Engineer: A tryptophan on an accessible strand marks this site on TnpB, an IS66 family insertion sequence element accessory protein from Planctomycetota.

The target sequence is: MIGLPDNVSIYLCTEPIDFRKGFDGLTGIVNGAMGHCVTGGSLFLFVNRKRDRIKALWWETGGLTLWYRRLEQGTVELPKAQQGQSQVTIDSVELAMWIAGIPLKSASVRRKRMKIA

The starting minibinder is: NNSEASFAMSLPGPETLVLTENGRLYLPDGEVFQVDEESLRQLVEVFENAYRMSDKEIMEAIRKIIDEWEARQ

Folding the sequences together gives this model.
């Protein structure tokens, strides 16, 4: 069981990162380029250049948690951030679809259809 | 509610590894270990080198670290 906080804000870093980065290196990106406090209760997502590997970082009481997944096939989307930003915000439905390799535009459409129904 | 985010992140699955900074390791088959600081340092190195390792190499390295940790218990 993973100790994600309720109502977590989810930020996807839009610049591919060097996957040698672990706890300290990813914290540096969160605090620096992304402009967030890593202990603030948000979920931070990173992808490599090939977009076939995902790291997630979040704070839980007592320390950081590093989540790692390699996709056997396919890739995840690396969306473009808006002007001057290095991240996008997604919700939990978009996250579930994105991890499954569904583009965020398609995930947003599916979420809208679910809400209407 | 973040139920779907927790579900997506909390399930062990193929090629999914979770490591906490205080030494809790979750494996793809659902096994969970709470290891010591020495083993944690070795696991962090595996995670940092995983980008150039095959899945087999990653799991062999992790199993070796776990086996050595268990032998010290």
């Amino acid at each position: 069981m993973i100790g994600l906080p309720d109502n977590v804000s989810i930020y996807l870093c839009t610049e591919p990162i060097d996957f040698r980065k672990g706890f300290d290196g990813l914290t540096g990106i969160v605090n620096g380029a992304m402009g967030h406090c890593v202990t603030g209760g948000s979920l931070f997502l990173f992808v490599n250049r090939k977009r076939d590997r995902i790291k997630a970082l979040w704070w839980e009481t007592g320390g950081l948690t590093l989540w790692y997944r390699r996709l056997e096939q396919g890739t995840v989307e690396l969306p473009k951030a808006q002007q001057g930003q290095s991240q996008v915000t997604i919700d939990s439905v978009e996250l579930a679809m994105w991890i499954a390799g569904i583009p965020l535009k398609s995930a947003s459409v599916r979420r809208k259809r679910m809400k209407i129904a | 509610n973040n139920s779907e985010a927790s579900f997506a992140m909390s399930l062990p699955g193929p090629e999914t590894l979770v490591l906490t900074e205080n030494g809790r390791l979750y494996l793809p088959d659902g096994e969970v270990f709470q290891v010591d600081e020495e083993s944690l340092r070795q696991l962090v190195e595996v995670f940092e080198n995983a980008y150039r390792m095959s899945d087999k190499e990653i799991m062999e390295a992790i199993r070796k670290i776990i086996d050595e940790w268990e032998a010290r218990q």

How do they fit together?

Analyst: Every structure and outcome here is computed, and none comes from an experiment. The binder's Glu15, Leu17, Leu19 and Glu21 form backbone hydrogen bonds along the target strand carrying that tryptophan, Trp67. The binder's first helix lies against the target's N-terminus, and its second meets target Phe23, Leu66 and Tyr68.

Engineer: What does N1L+N2W do at the binder's N-terminus?

Analyst: It brings a large predicted loss. Binder Asn1 grazes target Ser92, and Asn2 hydrogen-bonds to the backbone of target Pro5. The variant has no reliable pose. Losing that bond may matter, but the substitutions are not separated.

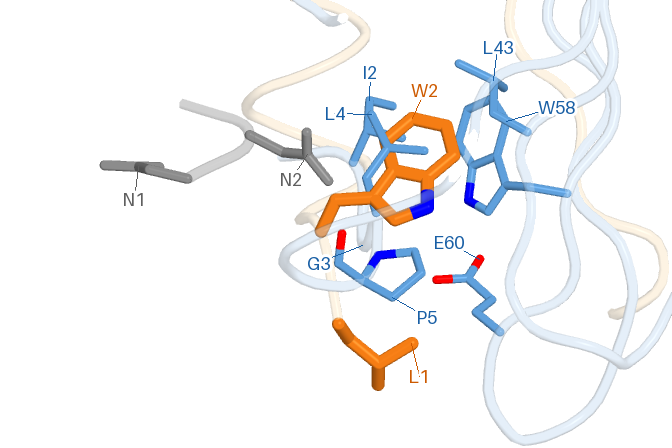
N1L+N2W is overlaid on the earlier pose near target Pro5 and Trp58, with old side chains gray, new ones orange and target residues blue. These views use one predicted model apiece and draw its polar contacts as dashes; the text follows the consensus of the predictions, so the two can differ.

Engineer: And N1Y+S10D, at the tip and in the first helix?

Analyst: The calculation strongly disfavors it. Binder Ser10 rests against target Met1 and Ile2, while the variant cannot be placed confidently. A charge may suit those nonpolar neighbors poorly, though the tyrosine could also contribute.

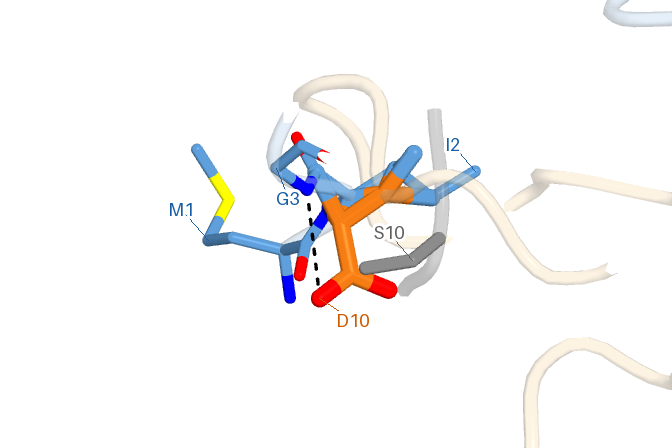
S10D is shown with target Met1, Ile2 and Gly3.

Engineer: What about E4L+S6E, both in the first helix?

Analyst: The modelled interface improves, and this becomes the working design. Binder Glu4 only brushes target Ser92 and Val93. In a shifted pose, the new leucine meets target Pro5, Val8 and Trp58, and its backbone bonds to Glu60. Position 6 stays peripheral, so hydrophobic packing by the leucine is a plausible explanation, though neither substitution is tested alone.

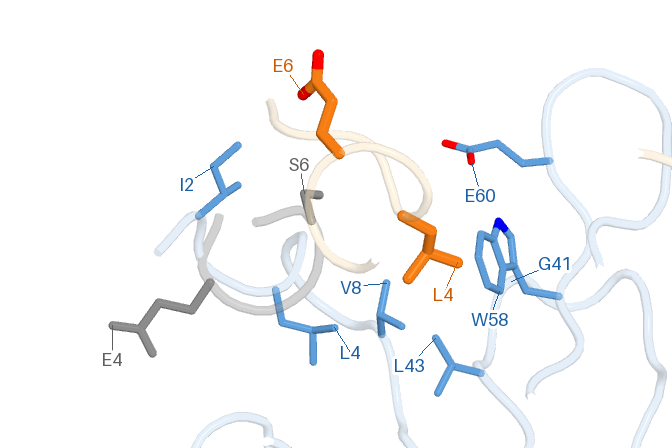
E4L+S6E is shown near target Ile2, Val8 and Trp58, with the old binder overlaid on the new pose.

Engineer: How does T20W fare in the binder's strand?

Analyst: It is a large predicted loss. Thr20 sits against target Thr65, and with tryptophan no dependable pose emerges. A compact, branched residue probably suits this strand pairing better than a bulky ring.

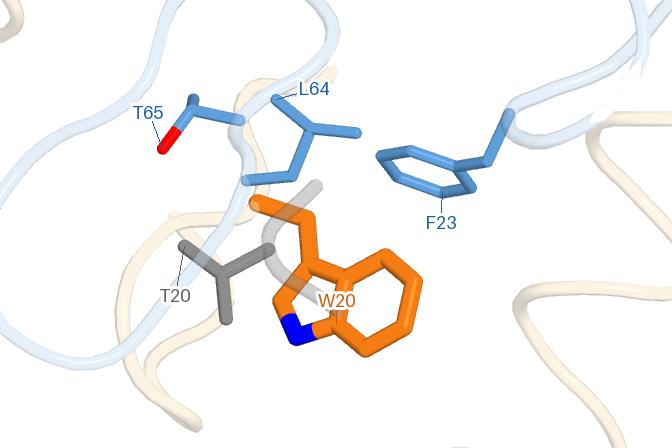
T20W appears beside target Phe23, Leu64 and Thr65.

Engineer: And S10I+R52E, in the first helix and a later loop?

Analyst: The calculation disfavors the pair. In the working design, Ser10 also hydrogen-bonds to the backbone of target Ile2, while binder Arg52 has no stable partner. Isoleucine lacks serine's hydroxyl, which might help explain the variant's uncertain placement.

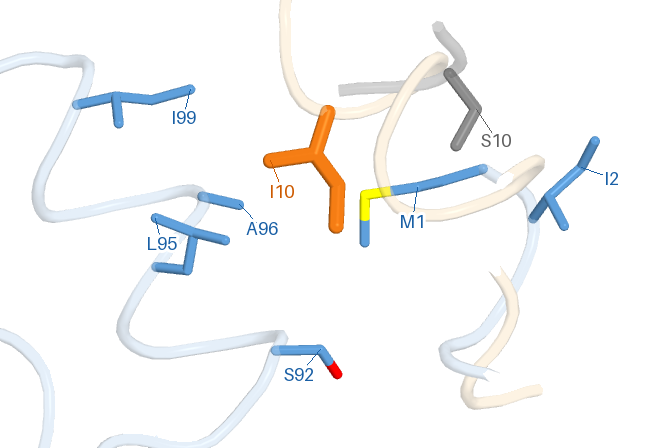
S10I is overlaid on the earlier pose near target Met1 and Ile2.

Engineer: What happens with L17V+T20M, both in the strand?

Analyst: The modelled interface deteriorates sharply. Binder Leu17 meets target Tyr68 through both backbone and side chain, and Thr20 touches target Thr65. Shortening one and lengthening the other may spoil that fit, as no convincing pose remains.

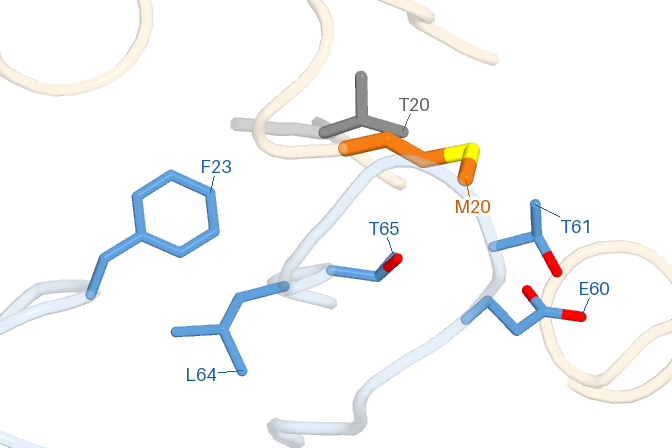
T20M is drawn with target Phe23, Leu64 and Thr65.

Engineer: What about G13D+P14D, in the loop before the strand?

Analyst: That trial gives a predicted loss. Both original residues skim target Arg69. Asp13 forms a salt bridge with it, while Asp14 finds no lasting contact. Meanwhile, binder Leu4 loses target Pro5, Val8 and Glu60, which may outweigh the new charge pair.

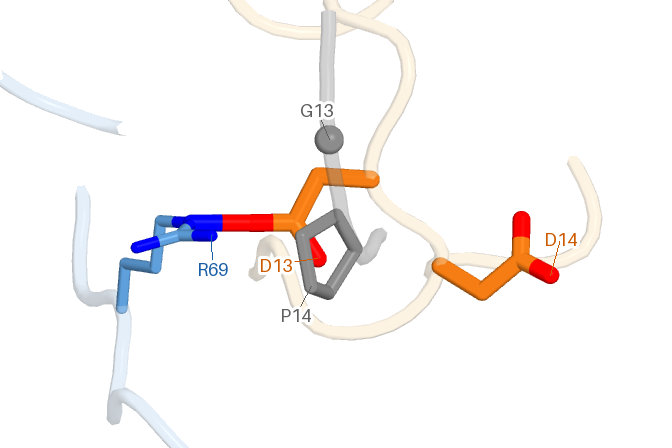
G13D+P14D is shown beside target Arg69.

Engineer: And S10Y+E48K, in the first and second helices?

Analyst: It is heavily disfavored by the calculation. Binder Glu48 lies against target Arg20, where lysine would bring like charges together, and tyrosine could crowd Ser10's place beside target Ile2. Either might explain why the pose becomes unreliable.

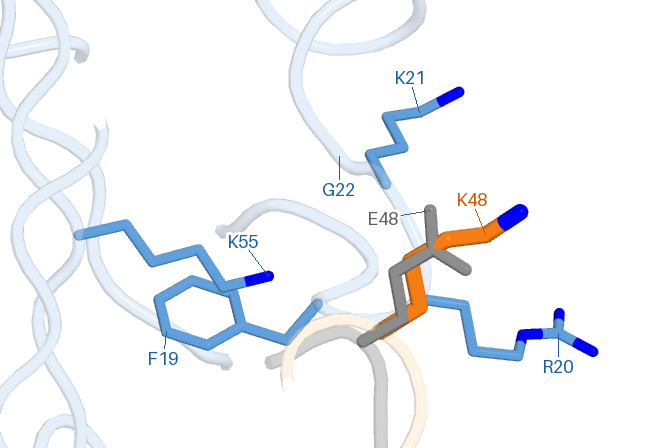
E48K appears with target Phe19, Arg20 and Lys55.

Engineer: How about L19V+R52A, in the strand and the later loop?

Analyst: The predicted loss is large. Binder Leu19 touches target Phe23 and pairs with the backbone of Leu66. The variant has no trustworthy placement. Valine may be too short to reach the ring, although R52A cannot be excluded.

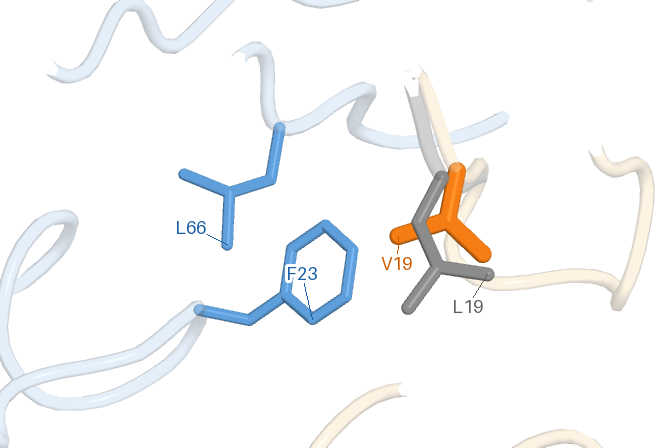
L19V is shown with target Phe23 and Leu66.

Engineer: What does A50E do at the end of the second helix?

Analyst: The modelled interface deteriorates greatly. Binder Ala50 nestles against target Tyr68, and its backbone bonds to target Arg53. Glutamate leaves the pose unresolved, suggesting that this spot tolerates little bulk or charge.

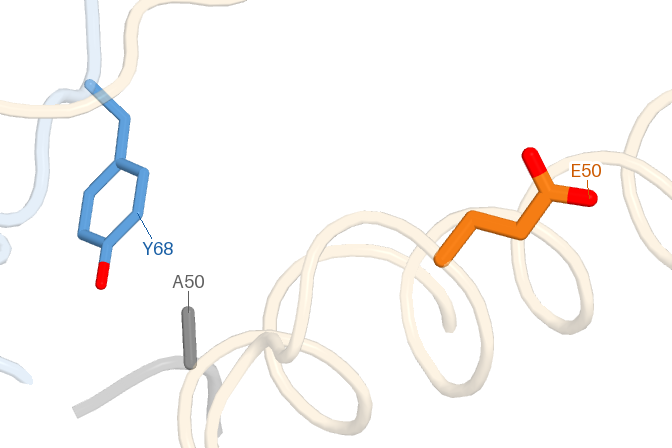
A50E is overlaid on the earlier pose beside target Tyr68.

Engineer: And S10I+T16Q, in the first helix and the strand?

Analyst: The calculation strongly disfavors it. Binder Ser10 contacts target Met1 and Ile2, and Thr16 leans on target Trp67. With no reliable pose for the variant, the contacts cannot say how much each substitution costs.

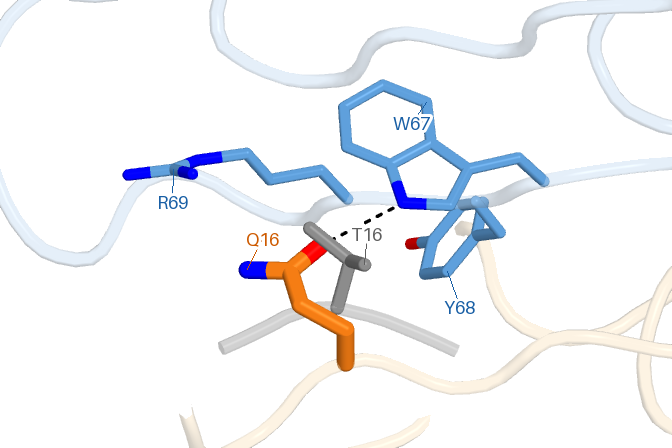
T16Q is drawn with target Trp67, Tyr68 and Arg69.

Engineer: What about two alanines, S10A+L19A?

Analyst: They give a large predicted loss. The binder gives up the hydroxyl beside target Ile2 and most of the side chain touching target Phe23, and it cannot be docked with confidence. Either trimming could be responsible.

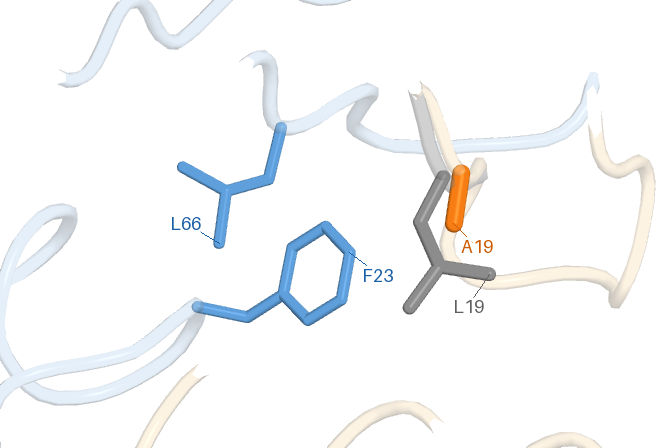
L19A appears beside target Phe23 and Leu66.

Engineer: How does L4W fare in the binder's first helix?

Analyst: It is disfavored by the calculation. The leucine fits among target Pro5, Val8 and Trp58, whereas tryptophan yields no settled pose. Both are hydrophobic, so size or shape is the likely problem.

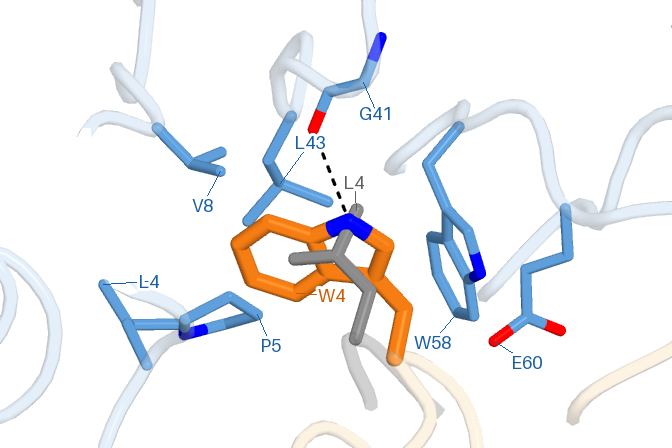
L4W is shown among target Pro5, Val8, Leu43 and Trp58.

Engineer: And T16N, in the strand?

Analyst: It brings a large predicted gain and joins the working design. Where threonine simply rests against target Trp67, asparagine hydrogen-bonds to both Trp67 and Arg69. Its short amide, able to donate and accept hydrogen bonds, seems well matched to them. Binder Leu11 also gains contact with Trp67, although some first-helix contacts go.

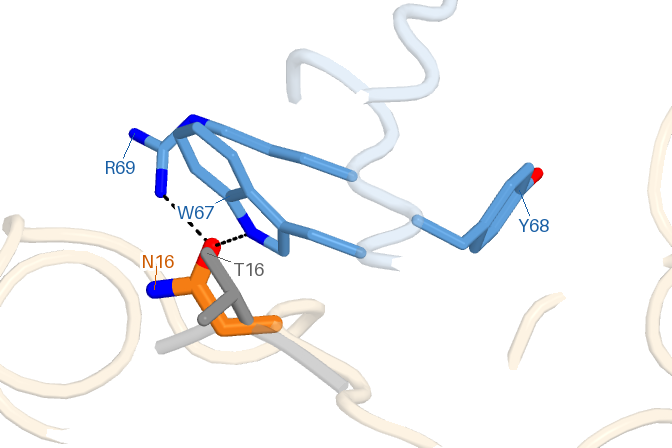
T16N is drawn with target Trp67, Tyr68 and Arg69.

Engineer: What about S3P, at the start of the first helix?

Analyst: The calculation favors it, so it is carried forward. Ser3 hardly reaches target Pro5 and Glu60, while proline sits against Pro5 and Trp58. Proline often suits a helix's first turn, and its ring probably adds useful nonpolar surface. Binder Asn2 now bonds to target Thr65, and binder Leu4 trades target Pro5 for Leu43 and Thr65.

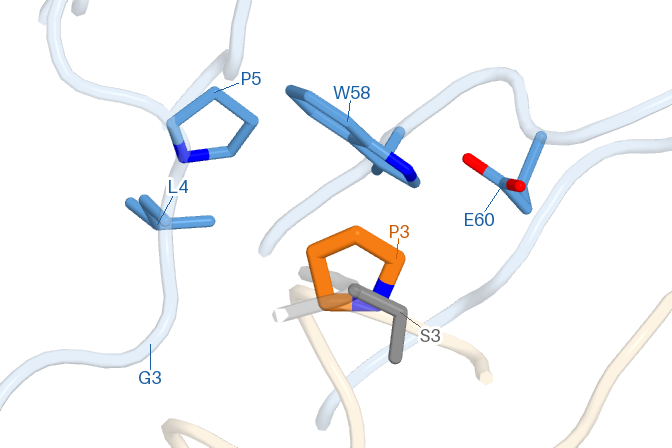
S3P appears with target Pro5, Trp58 and Glu60.

Engineer: And N2L, just before that helix?

Analyst: The modelled interface deteriorates sharply. Asn2's hydrogen bond to target Thr65 gives way to leucine lying against target Glu60. Binder Leu4 also loses target Leu43, Thr65 and Trp67, suggesting that the bond helps position the helix.

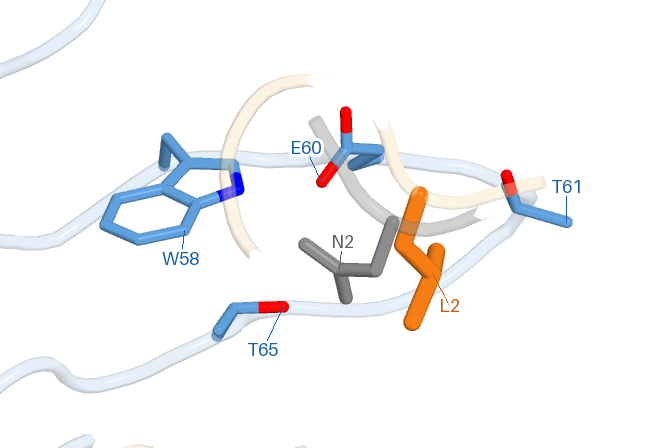
N2L is shown near target Trp58, Glu60 and Thr65.

Engineer: What does N16F do in the strand?

Analyst: It causes a large predicted loss. Phenylalanine touches target Trp67 but cannot make asparagine's hydrogen bonds to Trp67 and Arg69, and binder Leu19 loses target Phe23. Aromatic packing appears to be a poor replacement for those bonds.

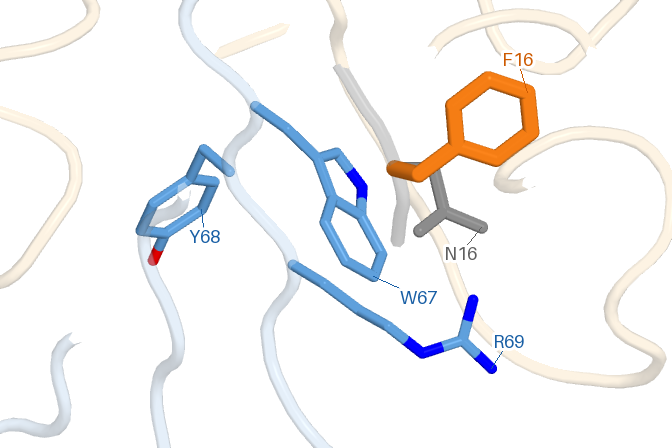
N16F is drawn with target Trp67, Tyr68 and Arg69.

Engineer: Which design ranks highest overall?

Analyst: The one carrying S3P+E4L+S6E+T16N, which has a confidently modelled interface and a large predicted gain over the start.

Its sequence is: NNPLAEFAMSLPGPENLVLTENGRLYLPDGEVFQVDEESLRQLVEVFENAYRMSDKEIMEAIRKIIDEWEARQ

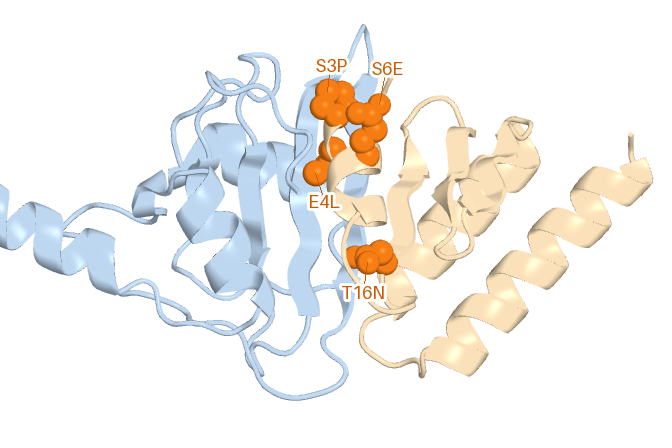
The final complex shows the target in pale blue and the binder in pale orange, with side chains that differ from the start as orange spheres.

Engineer: So what does this target want from a binder?

Analyst: The predictions favor backbone pairing from binder positions 15, 17, 19 and 21 to target Arg70, Tyr68, Leu66 and Leu64. Along that strand, they prefer a short amide at 16 for target Trp67 and Arg69, and a compact threonine at 20. Leucines at 17 and 19 also look worth keeping, as do Ser10 and Glu48 elsewhere in the binder, though that evidence comes only from paired substitutions.

Near the binder's N-terminus, they favor a hydrogen-bonding asparagine at 2, proline at 3 and a medium-sized hydrophobic residue at 4, facing target Trp58 and Thr65. Binder Phe7, Ala8, Leu11 and Val18 surround target Trp67, while Val44, Phe47 and a small Ala50 cover target Phe23, Leu66 and Tyr68.

The calculations argue against tryptophan at binder position 4 or 20, glutamate at 50, and hydrophobic replacements for the asparagines at 2 and 16. A new salt bridge may not help either, if packing elsewhere is lost along with it.